Target, a DUF3168 domain-containing protein from Lactobacillaceae: MPDQELFDRLYQLAQQLGYRVYDHLPMESEPVDYPFVVISDVTLVPATYKDSLGGHFTIDLHVWASGDNRYLVAQIINGLSRLGRGLFLTPHFRFQGRPGANQQQILVDQSVPDTVLMHGVLTLTYDLC

Starting binder, a 118-residue nanobody: QVQLVESGGGLVRPGGSLRLSCAASGSSSRFDAMGWYRQAPGKQRELVARIKFTGISDYADSVKGRFTISRDNAKNAVYLQMNSLKPEDTAVYYCNAKGPGRRGQEYWGQGTQVTVSS

This is the structural model for those sequences.
């Protein structure tokens, strides 16, 4: 499945860059240090025009850092954004990154009482070749 | 414990408008996607609209151009502006939220009734 291979390869590459990577938000009881990355499931976005070859794949990468550390989150997002450039190969598929369609946002996360976290989100976009 | 609380439902005439709101309460609520589903009597629950943290939105074909979804990430809140309402839009509307990650936890509200009738 192309979506599974895309996810698995991105997960592996993010780990190789040295980040703590999860496929879910760690439970409060889990021993986890900041910063860390959570990779969401792959989403197929259907084409809206009949002359398109098909939709494209998007995947969100979430970054959390402790404190008011916006710069650290931005650095991690910048590093991860490189994974959305150029040709991206998995065991059975080829993907072409669309960096111009990528999106990012960084916000203060105050959902935990008396705690300040910085939360960044990067959306990477790919075409299946 | 995460709890989703819907508001804004009610009775409205055809062509009218309603704005649904849903806010998460409880500790440690961080969501990748939030949205609205609806269920009419005798029908299956269906997606109405969904919005990701980044603002990417998806709509059911039956509501495109009439409904607008938005979210406030800082408040973990999602809103549905429903315009040009039709009797076919009558249903219980449920708020939904999914935590980040492939195995992110999914949460549902208890629902709010929307009734469109003369």

The site centres on the target's strands, where hydrophobic Phe36, Val38 and Trp64 sit alongside polar Asp60 and His62. Loops carrying Leu25, Asp41 and Ser111, and a helical stretch around Phe7, complete it.

All structures and binding effects here are computed, and none has been measured in a lab. Each step makes substitutions in the baseline, the best binder so far. Substituted residues belong to the binder, and the partners they touch to the target. Numbering runs sequentially along each chain, with no antibody scheme.

## Step 1: p.Arg30Val and p.Thr54Val

Arg30 sits in the binding loop CDR1 and Thr54 in CDR2. The starting nanobody cannot be placed reliably on the target, so their contacts are unknown. In this mutant, predicted binding is diminished. Its placement is also uncertain, leaving no structural explanation.

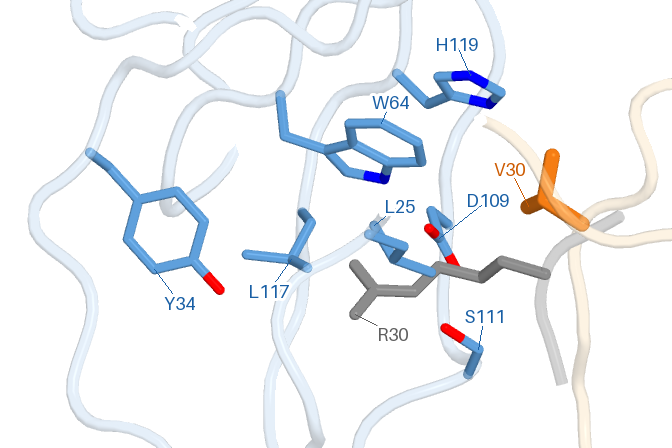
Position 30 with p.Arg30Val near target Tyr34 and Trp64, showing the old side chain in gray, the new in orange and target residues in blue. The close-ups each come from a single predicted structure, whose polar contacts are dashed; the description keeps to bonds found in a majority of the models.

## Step 2: p.Ser28His, p.Arg30Asn and p.Gly101Ile

Two CDR1 substitutions join one in CDR3, again with no known contacts. The combination is likely detrimental to binding. No dependable pose emerges, and the three effects cannot be separated.

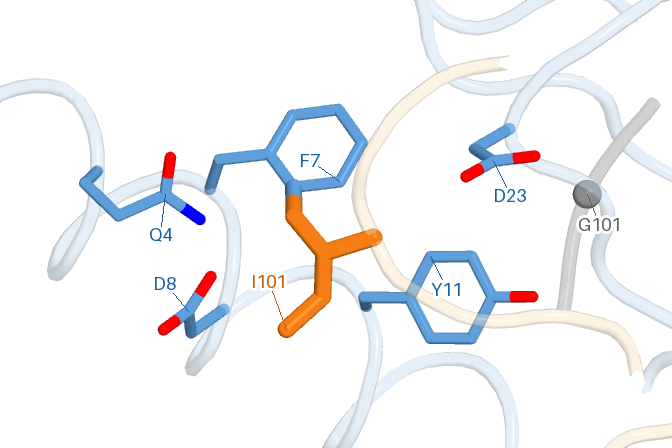
The p.Gly101Ile site near target Phe7 and Asp23, with the old binder laid onto the new pose.

## Step 3: p.Arg30Gly

Arg30, its partners still unknown, loses its whole side chain. With glycine in place, the binder is predicted to bind far better, and this becomes the baseline.

Gly30 makes no lasting target contact, so the benefit is probably indirect. Glycine may remove an obstruction or let CDR1 bend in a way other residues resist.

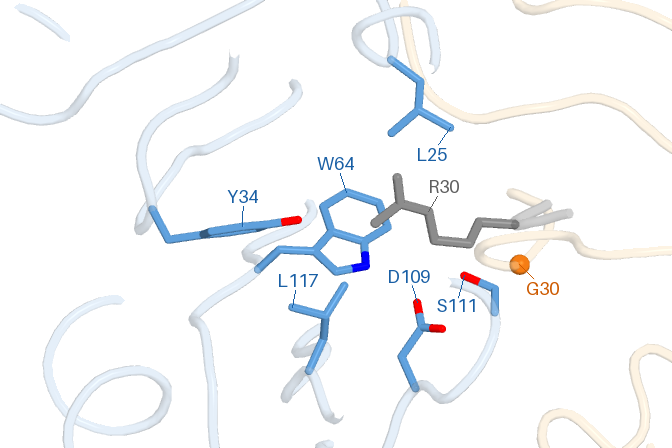
The p.Arg30Gly site near target Tyr34, Trp64 and Asp109.

## Step 4: p.Ser28Lys

Ser28 in CDR1 only grazes target Asp109 and Ser111. If the binder takes on lysine, its engagement will likely be impaired. Lys28 rests against Ser111, and binder Thr54 and Ile56 pick up target Gln104 and Gln103. These added contacts do not explain the decline.

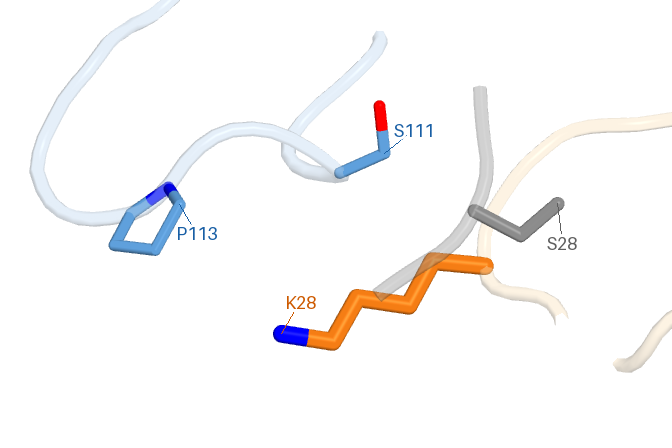
The p.Ser28Lys site beside target Ser111 and Pro113.

## Step 5: p.Asp32His

Asp32 in CDR1 hydrogen-bonds to target Ser40 and His62, despite lying near the similarly charged Asp60. The mutant's predicted binding is greatly diminished, and its pose becomes uncertain. The compact carboxylate's hydrogen bonds apparently outweigh any repulsion.

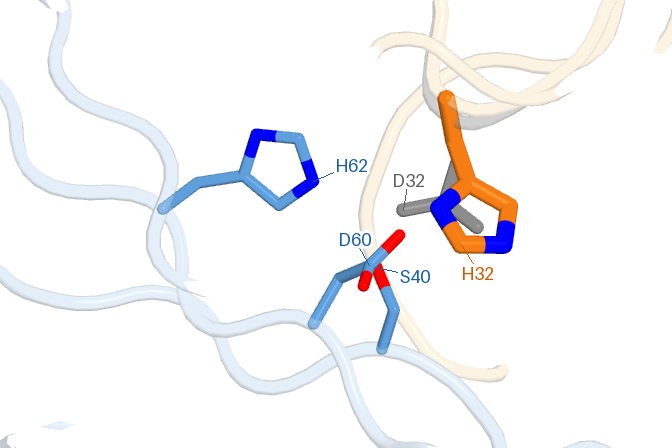
The p.Asp32His site with target Ser40, Asp60 and His62.

## Step 6: p.Ser29Tyr and p.Pro100Ile

Ser29 in CDR1 touches target Trp64, while Pro100 in CDR3 touches His62 and Trp64. The pair is likely beneficial for binding and is carried forward.

Tyr29 nestles among target Leu25, Pro26, Phe36, Trp64, Val112 and Leu117, hydrogen-bonding to Tyr34 and, through its backbone, Ser111. Ile100 keeps proline's partners and adds Leu25 and Val38. Fuller burial of this hydrophobic patch probably helps, though neither substitution can claim the credit alone.

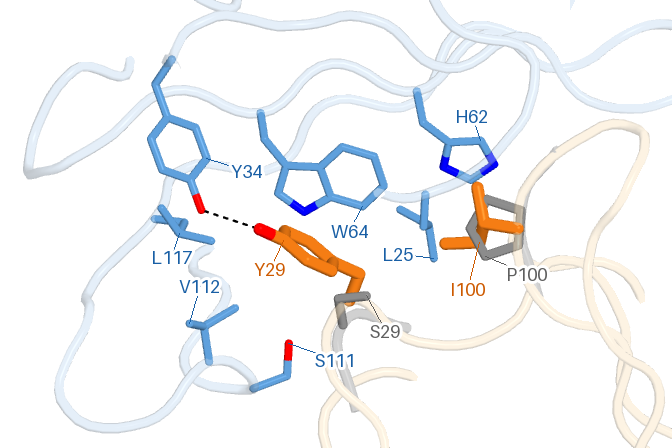
The p.Ser29Tyr and p.Pro100Ile sites with target Leu25, Tyr34, His62 and Trp64.

## Step 7: p.Phe53Asn and p.Ile100Leu

Phe53 in CDR2 lies against target His62, Leu107, His119 and Val121, and Ile100 covers Leu25, Val38, His62 and Trp64. With both replaced, the binder is expected to bind far worse, and it can no longer be placed reliably. Trading a ring for a small polar amide could cost packing, but leucine's different branching may matter too.

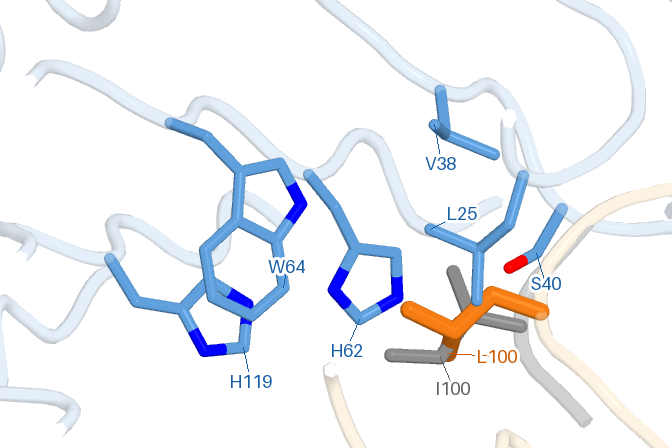
The p.Ile100Leu site among target Leu25, Val38, His62 and Trp64.

## Step 8: p.Lys52Tyr

Lys52 in CDR2 forms a salt bridge with target Asp60 and hydrogen-bonds to Thr43 and Thr58. If tyrosine takes over, engagement will likely be impaired. Tyr52 finds no stable partner, and binder Gly101 loses its backbone bond to target Ser40. The bulky ring may fit this polar spot poorly.

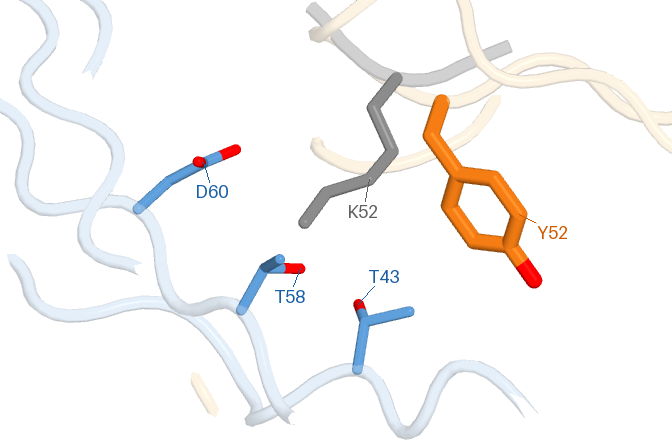
The p.Lys52Tyr site with target Thr43, Thr58 and Asp60.

## Step 9: p.Asp32Tyr and p.Arg102Lys

Asp32 bonds to target Ser40 and His62. Arg102 in CDR3 pairs with Asp41, hydrogen-bonds to Gln4, leans on Phe7 and makes backbone bonds with Asp23 and Ile39. Computed binding is sharply diminished in this mutant, which has no trustworthy pose. Step 5 suggests that losing Asp32 could be enough, so the effect of Lys102 stays unknown.

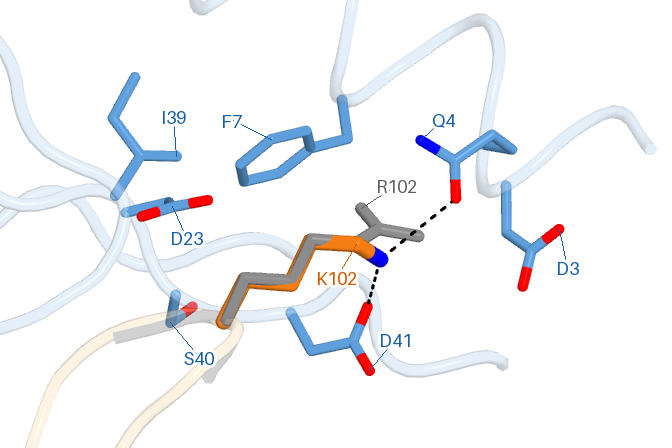
The p.Arg102Lys site near target Gln4, Phe7, Asp23 and Asp41.

## Step 10: p.Tyr29Phe

Tyr29 fills the patch around target Trp64 and hydrogen-bonds to Tyr34. Removing its hydroxyl is likely neutral for binding, and the baseline keeps tyrosine. Phe29 loses the Tyr34 bond but still meets Leu25, Phe36, Trp64 and Val112, suggesting that the ring does most of the work.

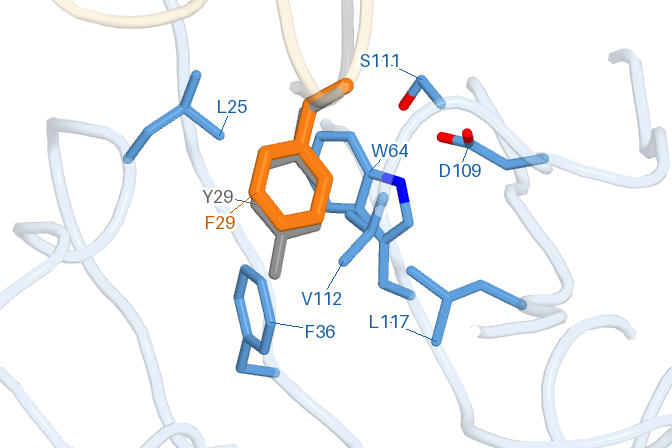
The p.Tyr29Phe site among target Leu25, Phe36, Trp64 and Val112.

## Step 11: p.Gly101Lys

Gly101 in CDR3 hydrogen-bonds through its backbone to target Ser40. With lysine in place, the binder is predicted to bind worse. Lys101 reaches target His24, while binder Tyr29 loses Tyr34 and Phe36. The added side chain may shift how the whole nanobody sits.

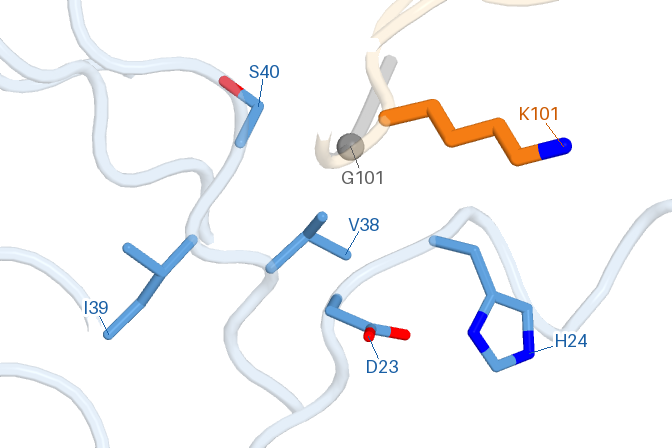
The p.Gly101Lys site near target His24 and Ser40.

## Step 12: p.Ser27Trp and p.Ser28Lys

In CDR1, Ser27 brushes target Ser111, and Ser28 hydrogen-bonds to that residue's backbone. If the binder takes on both substitutions, engagement will likely be enhanced, so they join the baseline.

Trp27 lies against Ser111, while Lys28 touches Val112 and forms a salt bridge with target Glu28. The same lysine fared worse in step 4, so its value seems to depend on its neighbours, perhaps binder Trp27 or Tyr29.

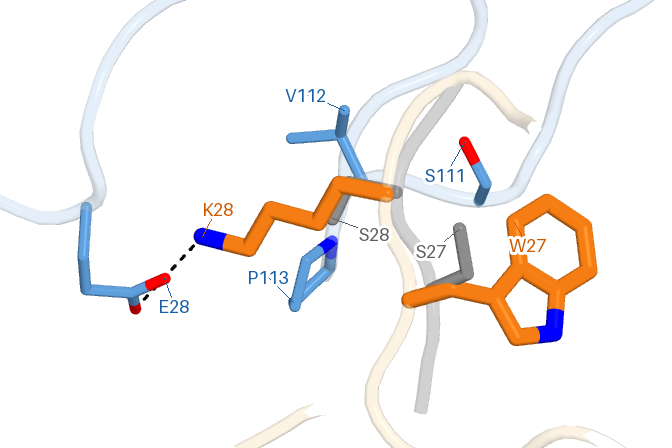
The p.Ser27Trp and p.Ser28Lys sites with target Glu28, Ser111 and Val112.

## Step 13: p.Tyr29Phe, p.Ile56Leu and p.Arg103Tyr

Tyr29 occupies its hydrophobic patch, Ile56 in CDR2 skims target Thr58, and Arg103 in CDR3 has no consistent partner. Predicted binding is preserved in the mutant, and the baseline stands.

Phe29 keeps the packing without the Tyr34 bond, Leu56 meets Thr43, and Tyr103 touches Asp23 and bonds to its backbone. These changes may be minor or may cancel out.

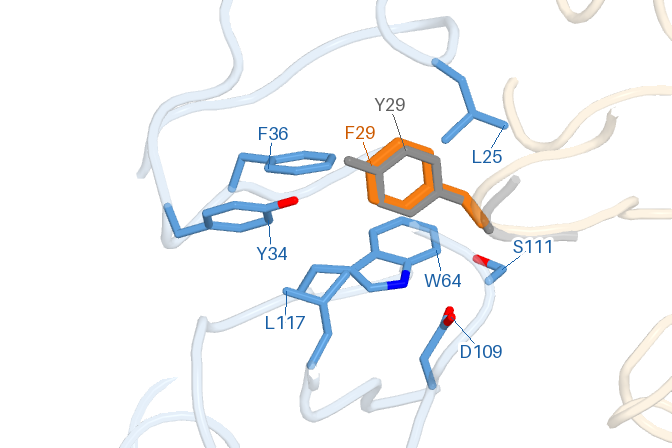
The p.Tyr29Phe site with target Tyr34, Phe36 and Trp64.

## Step 14: p.Ala33Ser and p.Gln105Pro

Neither Ala33 in CDR1 nor Gln105 in CDR3 stays in contact with the target. The pair is likely neutral for binding and is not kept. The new residues also lack stable partners, which probably explains why little changes.

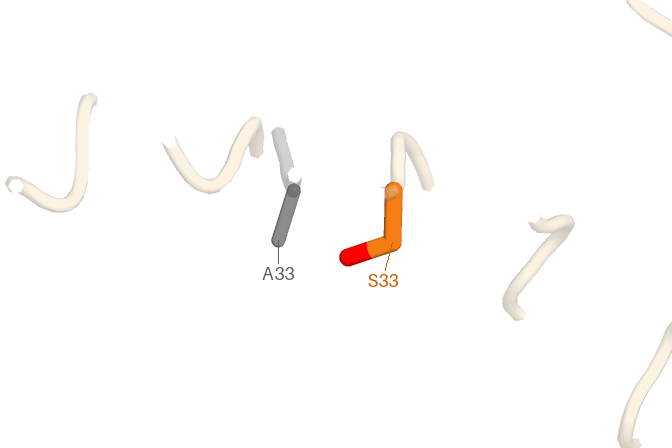
The p.Ala33Ser site, with no target residue close enough to draw.

## Step 15: p.Lys52His

Lys52 currently bonds to target Thr43 and pairs with Asp60. With histidine in place, the binder is expected to bind worse. His52 manages only a hydrogen bond to Asp60. As with tyrosine, a rigid ring may take up room without replacing lysine's interactions.

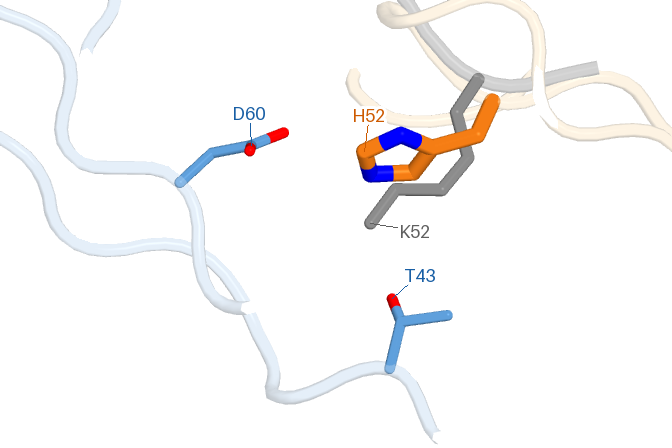
The p.Lys52His site beside target Thr43 and Asp60.

## Step 16: p.Lys28Ser and p.Tyr29Phe

Lys28 pairs with target Glu28 and touches Val112, while Tyr29 packs around Trp64 and bonds to Tyr34. If both are replaced, engagement will likely be severely impaired.

Ser28 merely grazes Ser111, and Phe29 loses Pro26 and Tyr34. Since p.Tyr29Phe alone was neutral earlier, losing lysine is the likelier cause, although the two losses may compound.

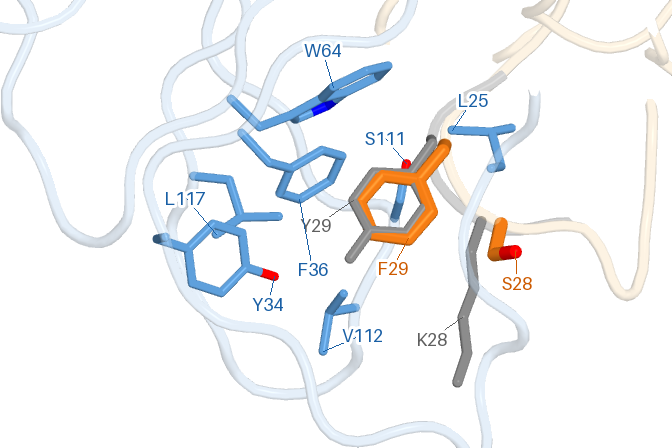
The p.Lys28Ser and p.Tyr29Phe sites with target Tyr34, Trp64, Ser111 and Val112.

## Step 17: p.Lys52Ser, p.Ser57Thr and p.Gln105Pro

Lys52 holds target Thr43 and Asp60, whereas Ser57 in CDR2 and Gln105 in CDR3 have no regular partners. The trio is likely highly beneficial for binding and becomes the baseline.

Ser52 hardly reaches Asp60, and Thr57 and Pro105 make no lasting contact. Elsewhere, binder Thr54 gains packing against target Gln103, and binder Gly101 a backbone bond with target Asp41. A smaller residue at 52 might let the loops settle closer, but the three effects are not separated. The Asp60 salt bridge appears dispensable in this combination.

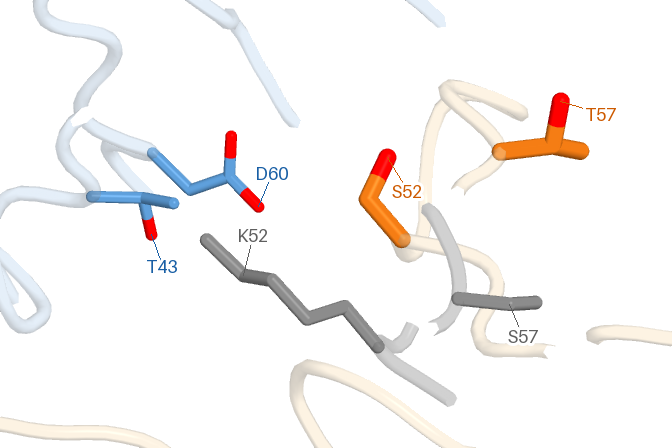
The p.Lys52Ser and p.Ser57Thr sites with target Thr43 and Asp60.

## What this target wants

The best design comes from step 17: QVQLVESGGGLVRPGGSLRLSCAASGWKYGFDAMGWYRQAPGKQRELVARISFTGITDYADSVKGRFTISRDNAKNAVYLQMNSLKPEDTAVYYCNAKGIGRRGPEYWGQGTQVTVSS

It carries p.Ser27Trp, p.Ser28Lys, p.Ser29Tyr, p.Arg30Gly, p.Lys52Ser, p.Ser57Thr, p.Pro100Ile and p.Gln105Pro. Its interface is modelled confidently, and its predicted binding is far better than at the start.

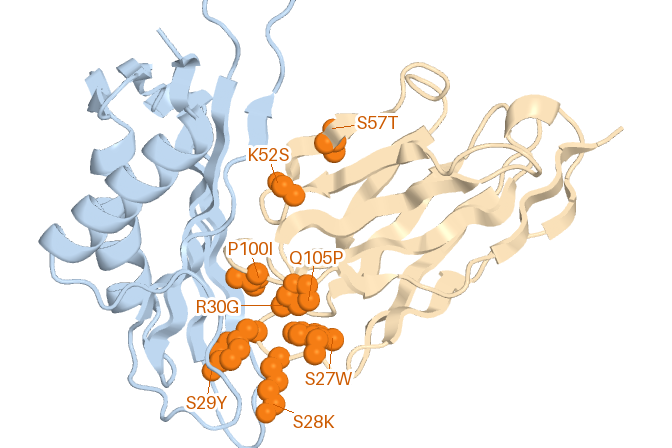
The final complex, with the target pale blue, the binder pale orange and side chains that differ from the start as orange spheres.

The predictions favor hydrophobic cover around target Trp64 and His62. The binder supplies it with an aromatic ring at 29, where the hydroxyl seems optional, along with Ile100 and Phe53. Polar contacts surround this core: binder Asp32 bonds to target Ser40 and His62, binder Lys98 and Arg102 pair with target Asp41 and Asp8, and the CDR3 backbone bonds to target Asp23, Ser40 and Asp41.

They also favor glycine at binder positions 30 and 101, and Ser52 together with Thr57 and Pro105. Trp27 and Lys28 are favored as a pair, although Lys28 is not among the final model's steady contacts.

The predictions argue against rings at binder positions 32 and 52, lysine at 101, and swapping Phe53 and Ile100 together for asparagine and leucine.